W57, a tryptophan with a broad aromatic face, lay on a helix of the target, the transcriptional regulator MraZ from a Phycisphaerae bacterium. The sequences are given below.

Target: MLFTGQTERSIDEKQRISIPKEMRKAFVTEDGSAVVYASPGPNDSIWLWPELKFEAWASMLEQSGLQEEVEMELAREIFSKTSRLEIDKAGRIRLPEKLLKFAQIERQAMLLGVQTHLEVVDANNRGASEDEIMPQQLRDLMHRVRKSRAQRP

Starting nanobody: QVQLVESGGRLVQTGGSLRLSCAASGDTKNIYVMGWFRQAPGKEREFVAAITGSEGNTYYADSVAGRFTISRDNAKNTVALQMNSLKPEDTAIYYCAAKYLVSAVYEYDYWGQGTQVTVSS

Folding the sequences together gives this model.
Amino acid sequence: MLFTGQTERSIDEKQRISIPKEMRKAFVTEDGSAVVYASPGPNDSIWLWPELKFEAWASMLEQSGLQEEVEMELAREIFSKTSRLEIDKAGRIRLPEKLLKFAQIERQAMLLGVQTHLEVVDANNRGASEDEIMPQQLRDLMHRVRKSRAQRP
Amino acid sequence: QVQLVESGGRLVQTGGSLRLSCAASGDTKNIYVMGWFRQAPGKEREFVAAITGSEGNTYYADSVAGRFTISRDNAKNTVALQMNSLKPEDTAIYYCAAKYLVSAVYEYDYWGQGTQVTVSS
Repeated sequence: MLFTGQTERSIDEKQRISIPKEMRKAFVTEDGSAVVYASPGPNDSIWLWPELKFEAWASMLEQSGLQEEVEMELAREIFSKTSRLEIDKAGRIRLPEKLLKFAQIERQAMLLGVQTHLEVVDANNRGASEDEIMPQQLRDLMHRVRKSRAQRP
Repeated sequence: QVQLVESGGRLVQTGGSLRLSCAASGDTKNIYVMGWFRQAPGKEREFVAAITGSEGNTYYADSVAGRFTISRDNAKNTVALQMNSLKPEDTAIYYCAAKYLVSAVYEYDYWGQGTQVTVSS
């Protein structure tokens, strides 16, 4: 499933945010549970991943152009701040306070579809970071496509 | 939306010292790694040093450890590379690089245009 578009959502006093109904199936795992991996994202954001997409993204560490020690520090910071969240019967997840503080998100959030995952930003602070992320993400995608084609027998 | 501009590269004699600076502008508050790379003619670009996180952990290539020091300014918008005991082998174009904690890939997100360092014998 490709995640697209944007939708505003409120965050209630118990730190819960509703996942759009049409997107909830993407978070169902093989055993039938509905699970979201919530990680730190760029530019004061939270990223919400289906399990397989999170695992695929995490496995790319071995293919990075970073030095091993730097890579290990980044992995520690990312994964120690990542939470596995269950979607409740009302279609909500409870975001950890530390991720909300990291992303500076208060009561109103914007959910952005970014192909493999959802990006959550504060509704008042989303503008400039979209321009910066999109060009970089596109360039990186084209680089991976080139490598994939070069590896075909 | 991050621009990196290196400065301070010049001709210097063997055994000399030089300080490079990298100024970052734009959306700099989310940068987690700042680093220096260098490329000599006919060679691949190689890692020199990096500084990370709010705690400022530092990492160095073996070829420069003990001679080079990476540091950050109080404003966190500028990173410097102090180069001591310079050798002709240090002759290269030096590039500043920056990485967000999280991006679509595990590579440096931004690169500067480079500054030439030449070490004469």

Residues are numbered sequentially along each chain, not by an antibody scheme. All structures and binding outcomes here were computed, and experiments might show otherwise.

The nanobody's CDR3 loop initially covered a largely hydrophobic stretch of the target that included W57, L61, L74 and I78. Its CDR1 and CDR2 loops gathered hydrogen-bonding side chains around the target's E73. This design served as the current lead until a variant surpassed it.

The first step was L101Y/Y108E, both in CDR3. L101 had rested against the target's L74, E77 and I78, while Y108 had touched target L66 and hydrogen-bonded to Q67. This variant was predicted to bind far worse. It could not be placed reliably on the target. Crowding at 101 or charge beside a leucine at 108 might have been responsible, but the effects were not separable.

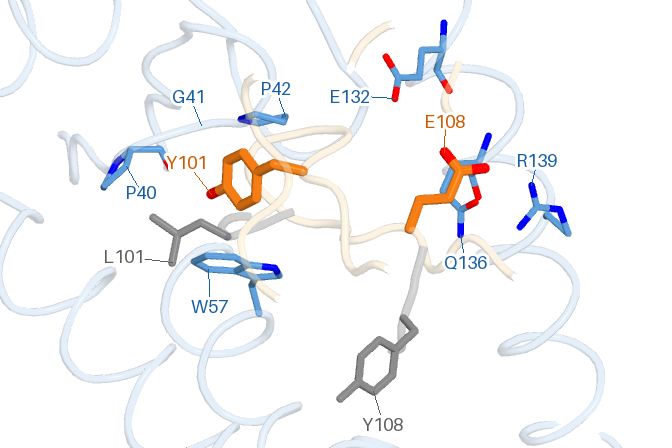
L101Y/Y108E overlaid on the earlier pose near target P40, P42 and W57, with old side chains gray, new ones orange and target residues blue. These views use one predicted model apiece and draw its polar contacts as dashes; a bond that most other predictions lack is treated as absent in the text.

Next, T52N/N57R changed two CDR2 residues that had each hydrogen-bonded to the target's E73. Predicted affinity showed a steep decline from the current lead. N52 kept its bond, but R57 only grazed E73, and binder V33 lost touch with target L74. Opposite charge alone was apparently not enough, perhaps because short side chains fitted better around this glutamate.

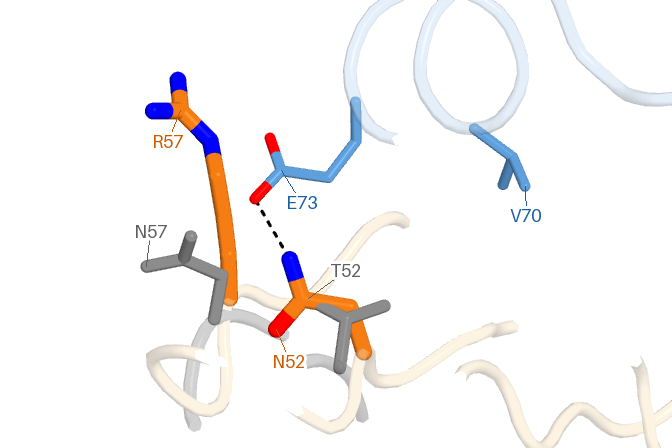
T52N/N57R beside target V70 and E73.

V105W enlarged a CDR3 valine that had only brushed the target's R144. Judged against the current lead, its modelled hold was neither firmer nor looser. The tryptophan lay against target W57 and L61, new contacts that brought no evident benefit, and the edit was set aside.

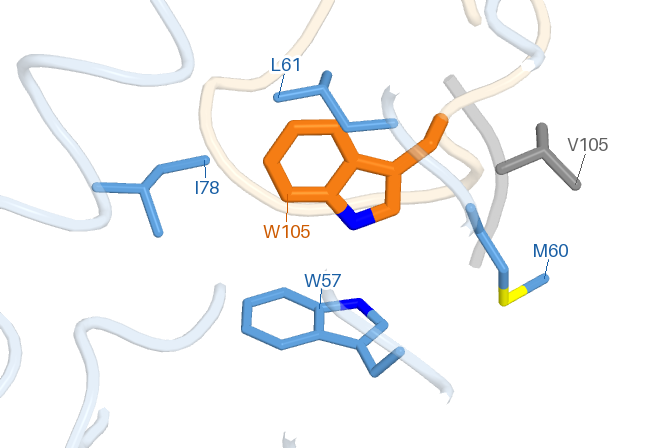
V105W near target W57, M60 and L61, with the old binder overlaid on the new pose.

Y106H altered a CDR3 tyrosine that had contacted the target's W57, M60, L61 and S64 and made a backbone hydrogen bond with G65. The variant roughly kept its predicted affinity. Histidine still covered W57, M60 and L61 and bonded to the W57 backbone. Binder Y100 and A104 gained contacts, while Y108 lost its bond to target Q67. A smaller ring seemed an adequate substitute, but the lead kept tyrosine.

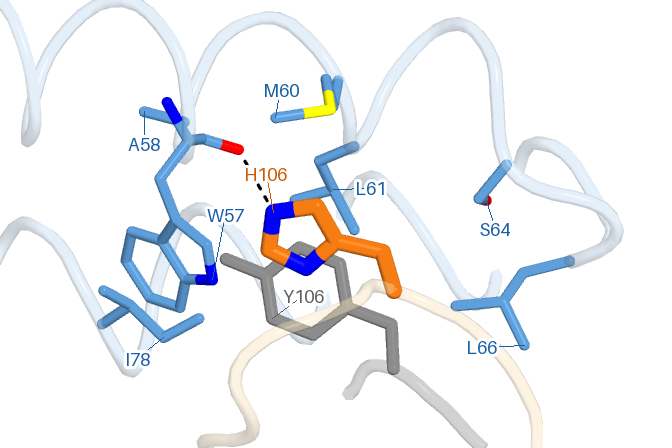
Y106H among target W57, M60, L61 and S64.

In CDR1, N30D replaced an asparagine at the edge of contact with the target's loop residues N43 and D44. In silico, the edit left affinity about unchanged. The aspartate found no stable partner, so probably little was lost or gained, and it was not kept.

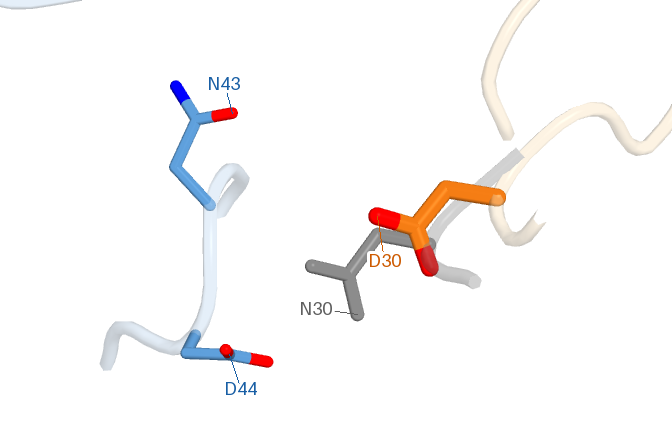
N30D near target N43 and D44.

N30Y put an aromatic ring in place of that same loosely engaged asparagine. This variant was predicted to bind better and became the current lead. The tyrosine lay against target N43 and D44 and hydrogen-bonded to D44, while the pose shifted and binder V33 left target L74. Its length probably bridged a gap that asparagine and aspartate could not.

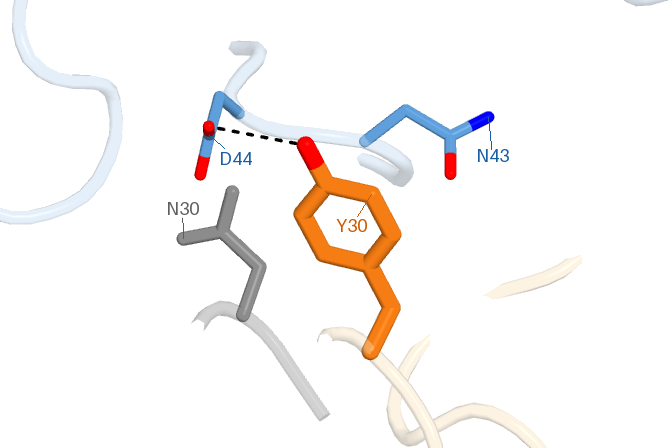
N30Y near target N43 and D44.

V105W was then made on the new lead, where the valine only skimmed the target's R146. Computed affinity declined. The pose shifted, the tryptophan settled on target M60 and R144, and binder V33 regained target L74. These contacts did not explain the loss, but the step showed that an edit neutral in one background could be costly in another.

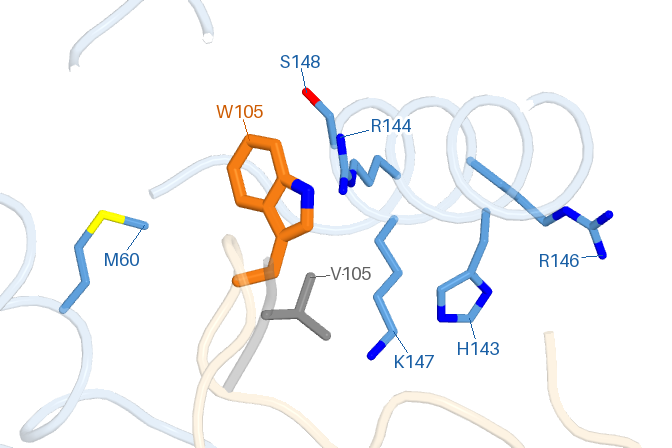
V105W near target M60, R144 and R146.

D27G/L101Y combined an edit at a CDR1 aspartate that lacked a steady partner with one at the leucine lying on target L74, E77 and I78. Against the current lead, the predicted hold was far looser. No dependable pose emerged. Both variants containing L101Y had fared badly, suggesting that tyrosine was too bulky there, although it was never tested alone.

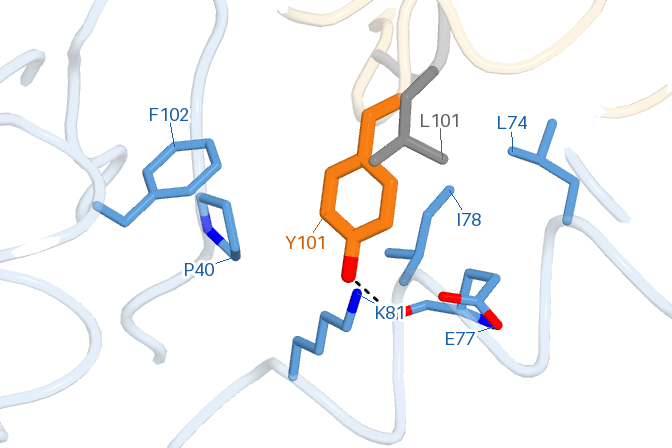
L101Y among target L74, E77, I78 and F102.

Y106F removed the hydroxyl from a tyrosine that now bonded to the backbone of target W57 and contacted W57, M60, L61 and S64. The variant gained predicted affinity and was carried forward with N30Y. Phenylalanine stayed on W57, M60 and L61 without the hydrogen bond. Burying a hydroxyl means stripping away its water, and in this greasy patch the bond may not have repaid that cost.

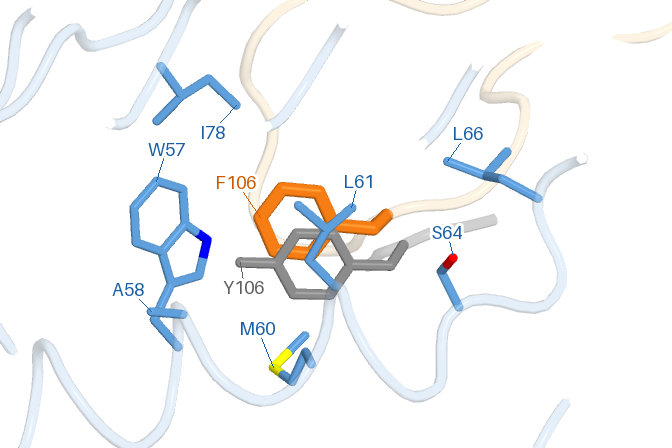
Y106F among target W57, M60, L61 and I78.

V102G/S103V changed neighbors in CDR3. V102 had nestled among the target's P40, G41, P42, W47, W57 and I78, and the S103 backbone had hydrogen-bonded to W57. In silico, the pair lowered affinity sharply. The binding arrangement became uncertain. Glycine would have left a hydrophobic pocket empty, a plausible cause, though the branched valine at 103 might also have disturbed the loop.

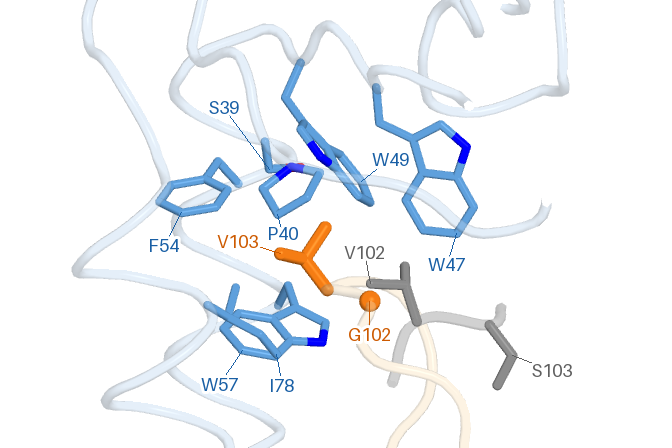
V102G/S103V near target P40, W47, W57 and I78.

S54R replaced a CDR2 serine with no lasting target contact. The variant was expected to bind about as well as the current lead. Arginine likewise found no partner, and binder V105 slipped off target M60. The added charge probably remained in solvent, and the edit was dropped.

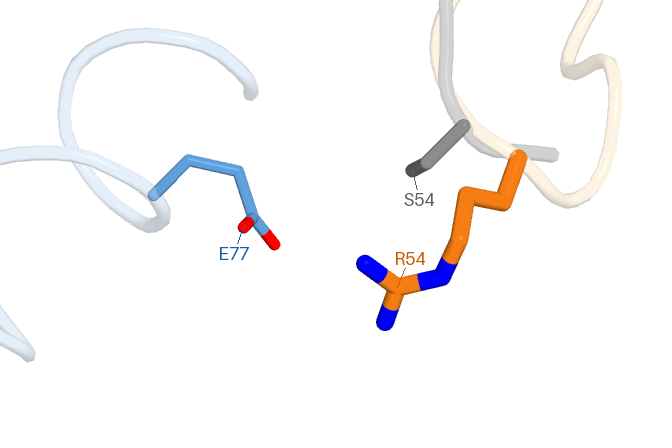
S54R with target E77.

D27E lengthened the CDR1 aspartate, which in this lead sat near another negative charge, the target's E132. Predicted affinity showed no real departure from the current lead. Glutamate made no steady contact, suggesting that any repulsion relieved had been minor, and aspartate stayed.

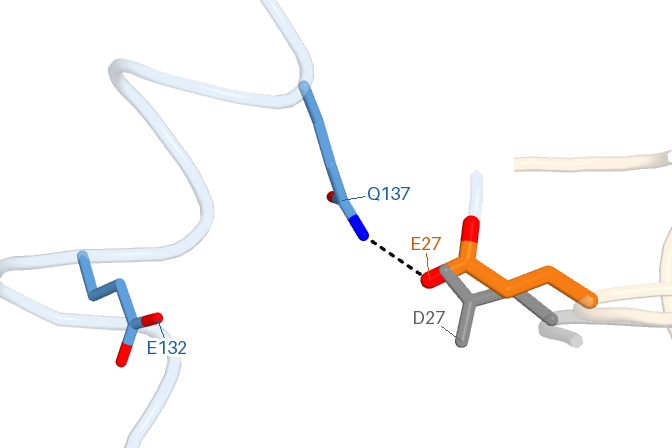
D27E with target E132 and Q137.

F106G removed the ring that lay on the target's W57, M60 and L61. Compared with the current lead, the modelled grip was much looser. Glycine had no stable contact, and although binder V33 and L101 picked up target L74, this evidently could not replace the lost hydrophobic surface.

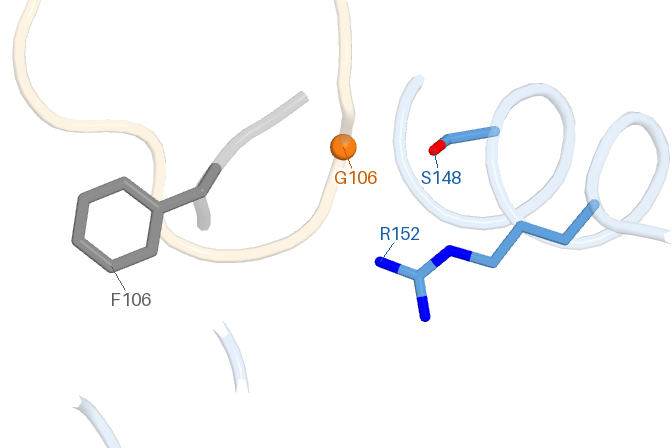
F106G with target S148 and R152, the old binder overlaid on the new pose.

F106S exchanged the same ring, on the same patch, for a small polar side chain. The variant lost predicted affinity. Serine reached only target S64. Binder V33 and L101 again met target L74, while V105 lost target M60. Since histidine, tyrosine and phenylalanine had all been accommodated, the position appeared to need a ring large enough to span the patch.

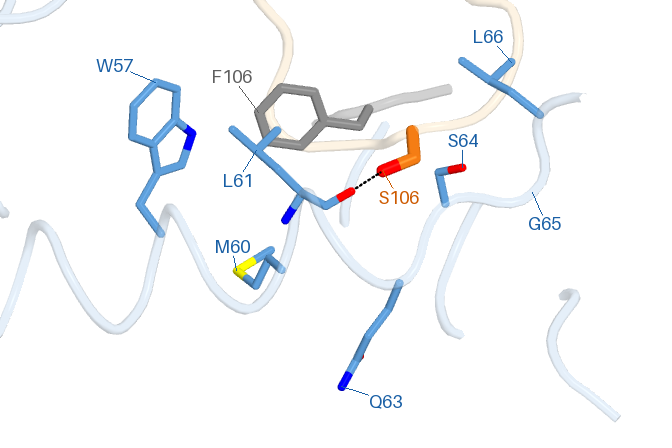
F106S near target W57, M60, L61 and S64.

V33I/V105Y enlarged two valines, one in CDR1 touching the target's V70 and one in CDR3 now touching its M60 and R144. In silico, the pair raised affinity, and both edits joined the current lead. I33 stayed on V70, while Y105 kept M60 and R144 and added H143. Binder F106 gained target A58 and S64, although binder Y32 lost target L74 and K99 lost target L66. Broader packing by CDR3 might have explained the gain, but neither edit was tested alone.

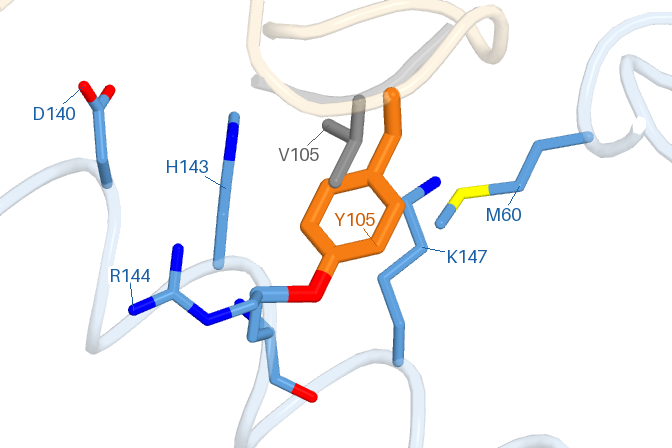
V105Y among target M60, H143 and R144.

Y59R replaced a CDR2 tyrosine that had lain against the target's E69 and V70 and hydrogen-bonded to E73. This variant was predicted to bind far worse. No trustworthy pose was obtained. Despite the acidic surroundings, a flexible arginine probably could not reproduce a flat ring with a well-placed hydroxyl.

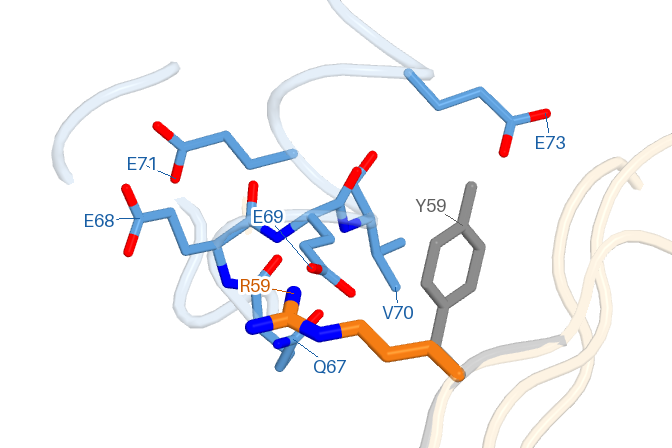
Y59R overlaid on the earlier pose near target E69, V70 and E73.

The best design overall was N30Y/V33I/V105Y/Y106F. It had a confidently modelled interface and was predicted to bind far better than the starting nanobody.

Final sequence: QVQLVESGGRLVQTGGSLRLSCAASGDTKYIYIMGWFRQAPGKEREFVAAITGSEGNTYYADSVAGRFTISRDNAKNTVALQMNSLKPEDTAIYYCAAKYLVSAYFEYDYWGQGTQVTVSS

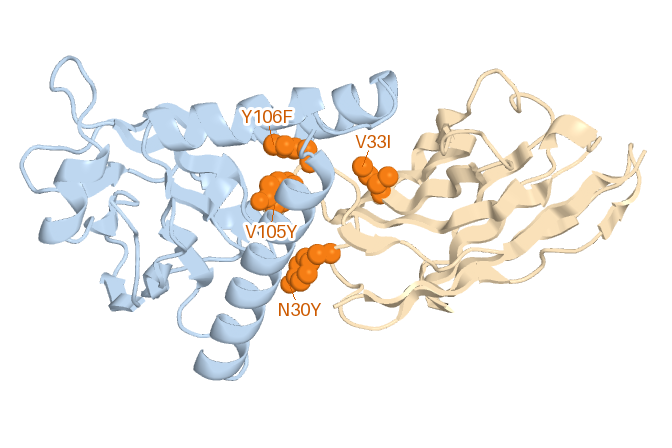
The whole final complex, with the target pale blue, the binder pale orange and the N30Y/V33I/V105Y/Y106F side chains as orange spheres.

The predictions favored a binder with a hydrophobic CDR3: phenylalanine at 106 on the target's W57, M60 and L61, valine at 102 in the pocket by target P40 and W47, and leucine at 101 against target I78. The evidence for 101 and 102 came only from paired edits. Around target E73, they favored keeping the binder's neutral hydrogen-bond donors Y32, T52, N57 and Y59. They also rewarded a tyrosine at 30 that reached target N43 and D44, and the combination of isoleucine at 33, on target V70, with tyrosine at 105, on target M60, H143 and R144.

The predictions argued against small side chains at 106, tryptophan at 105 once Y30 was present, and variants that enlarged 101 or emptied 102. Nor did they favor arginine near the target's glutamates, where a close fit appeared to count for more than opposite charge.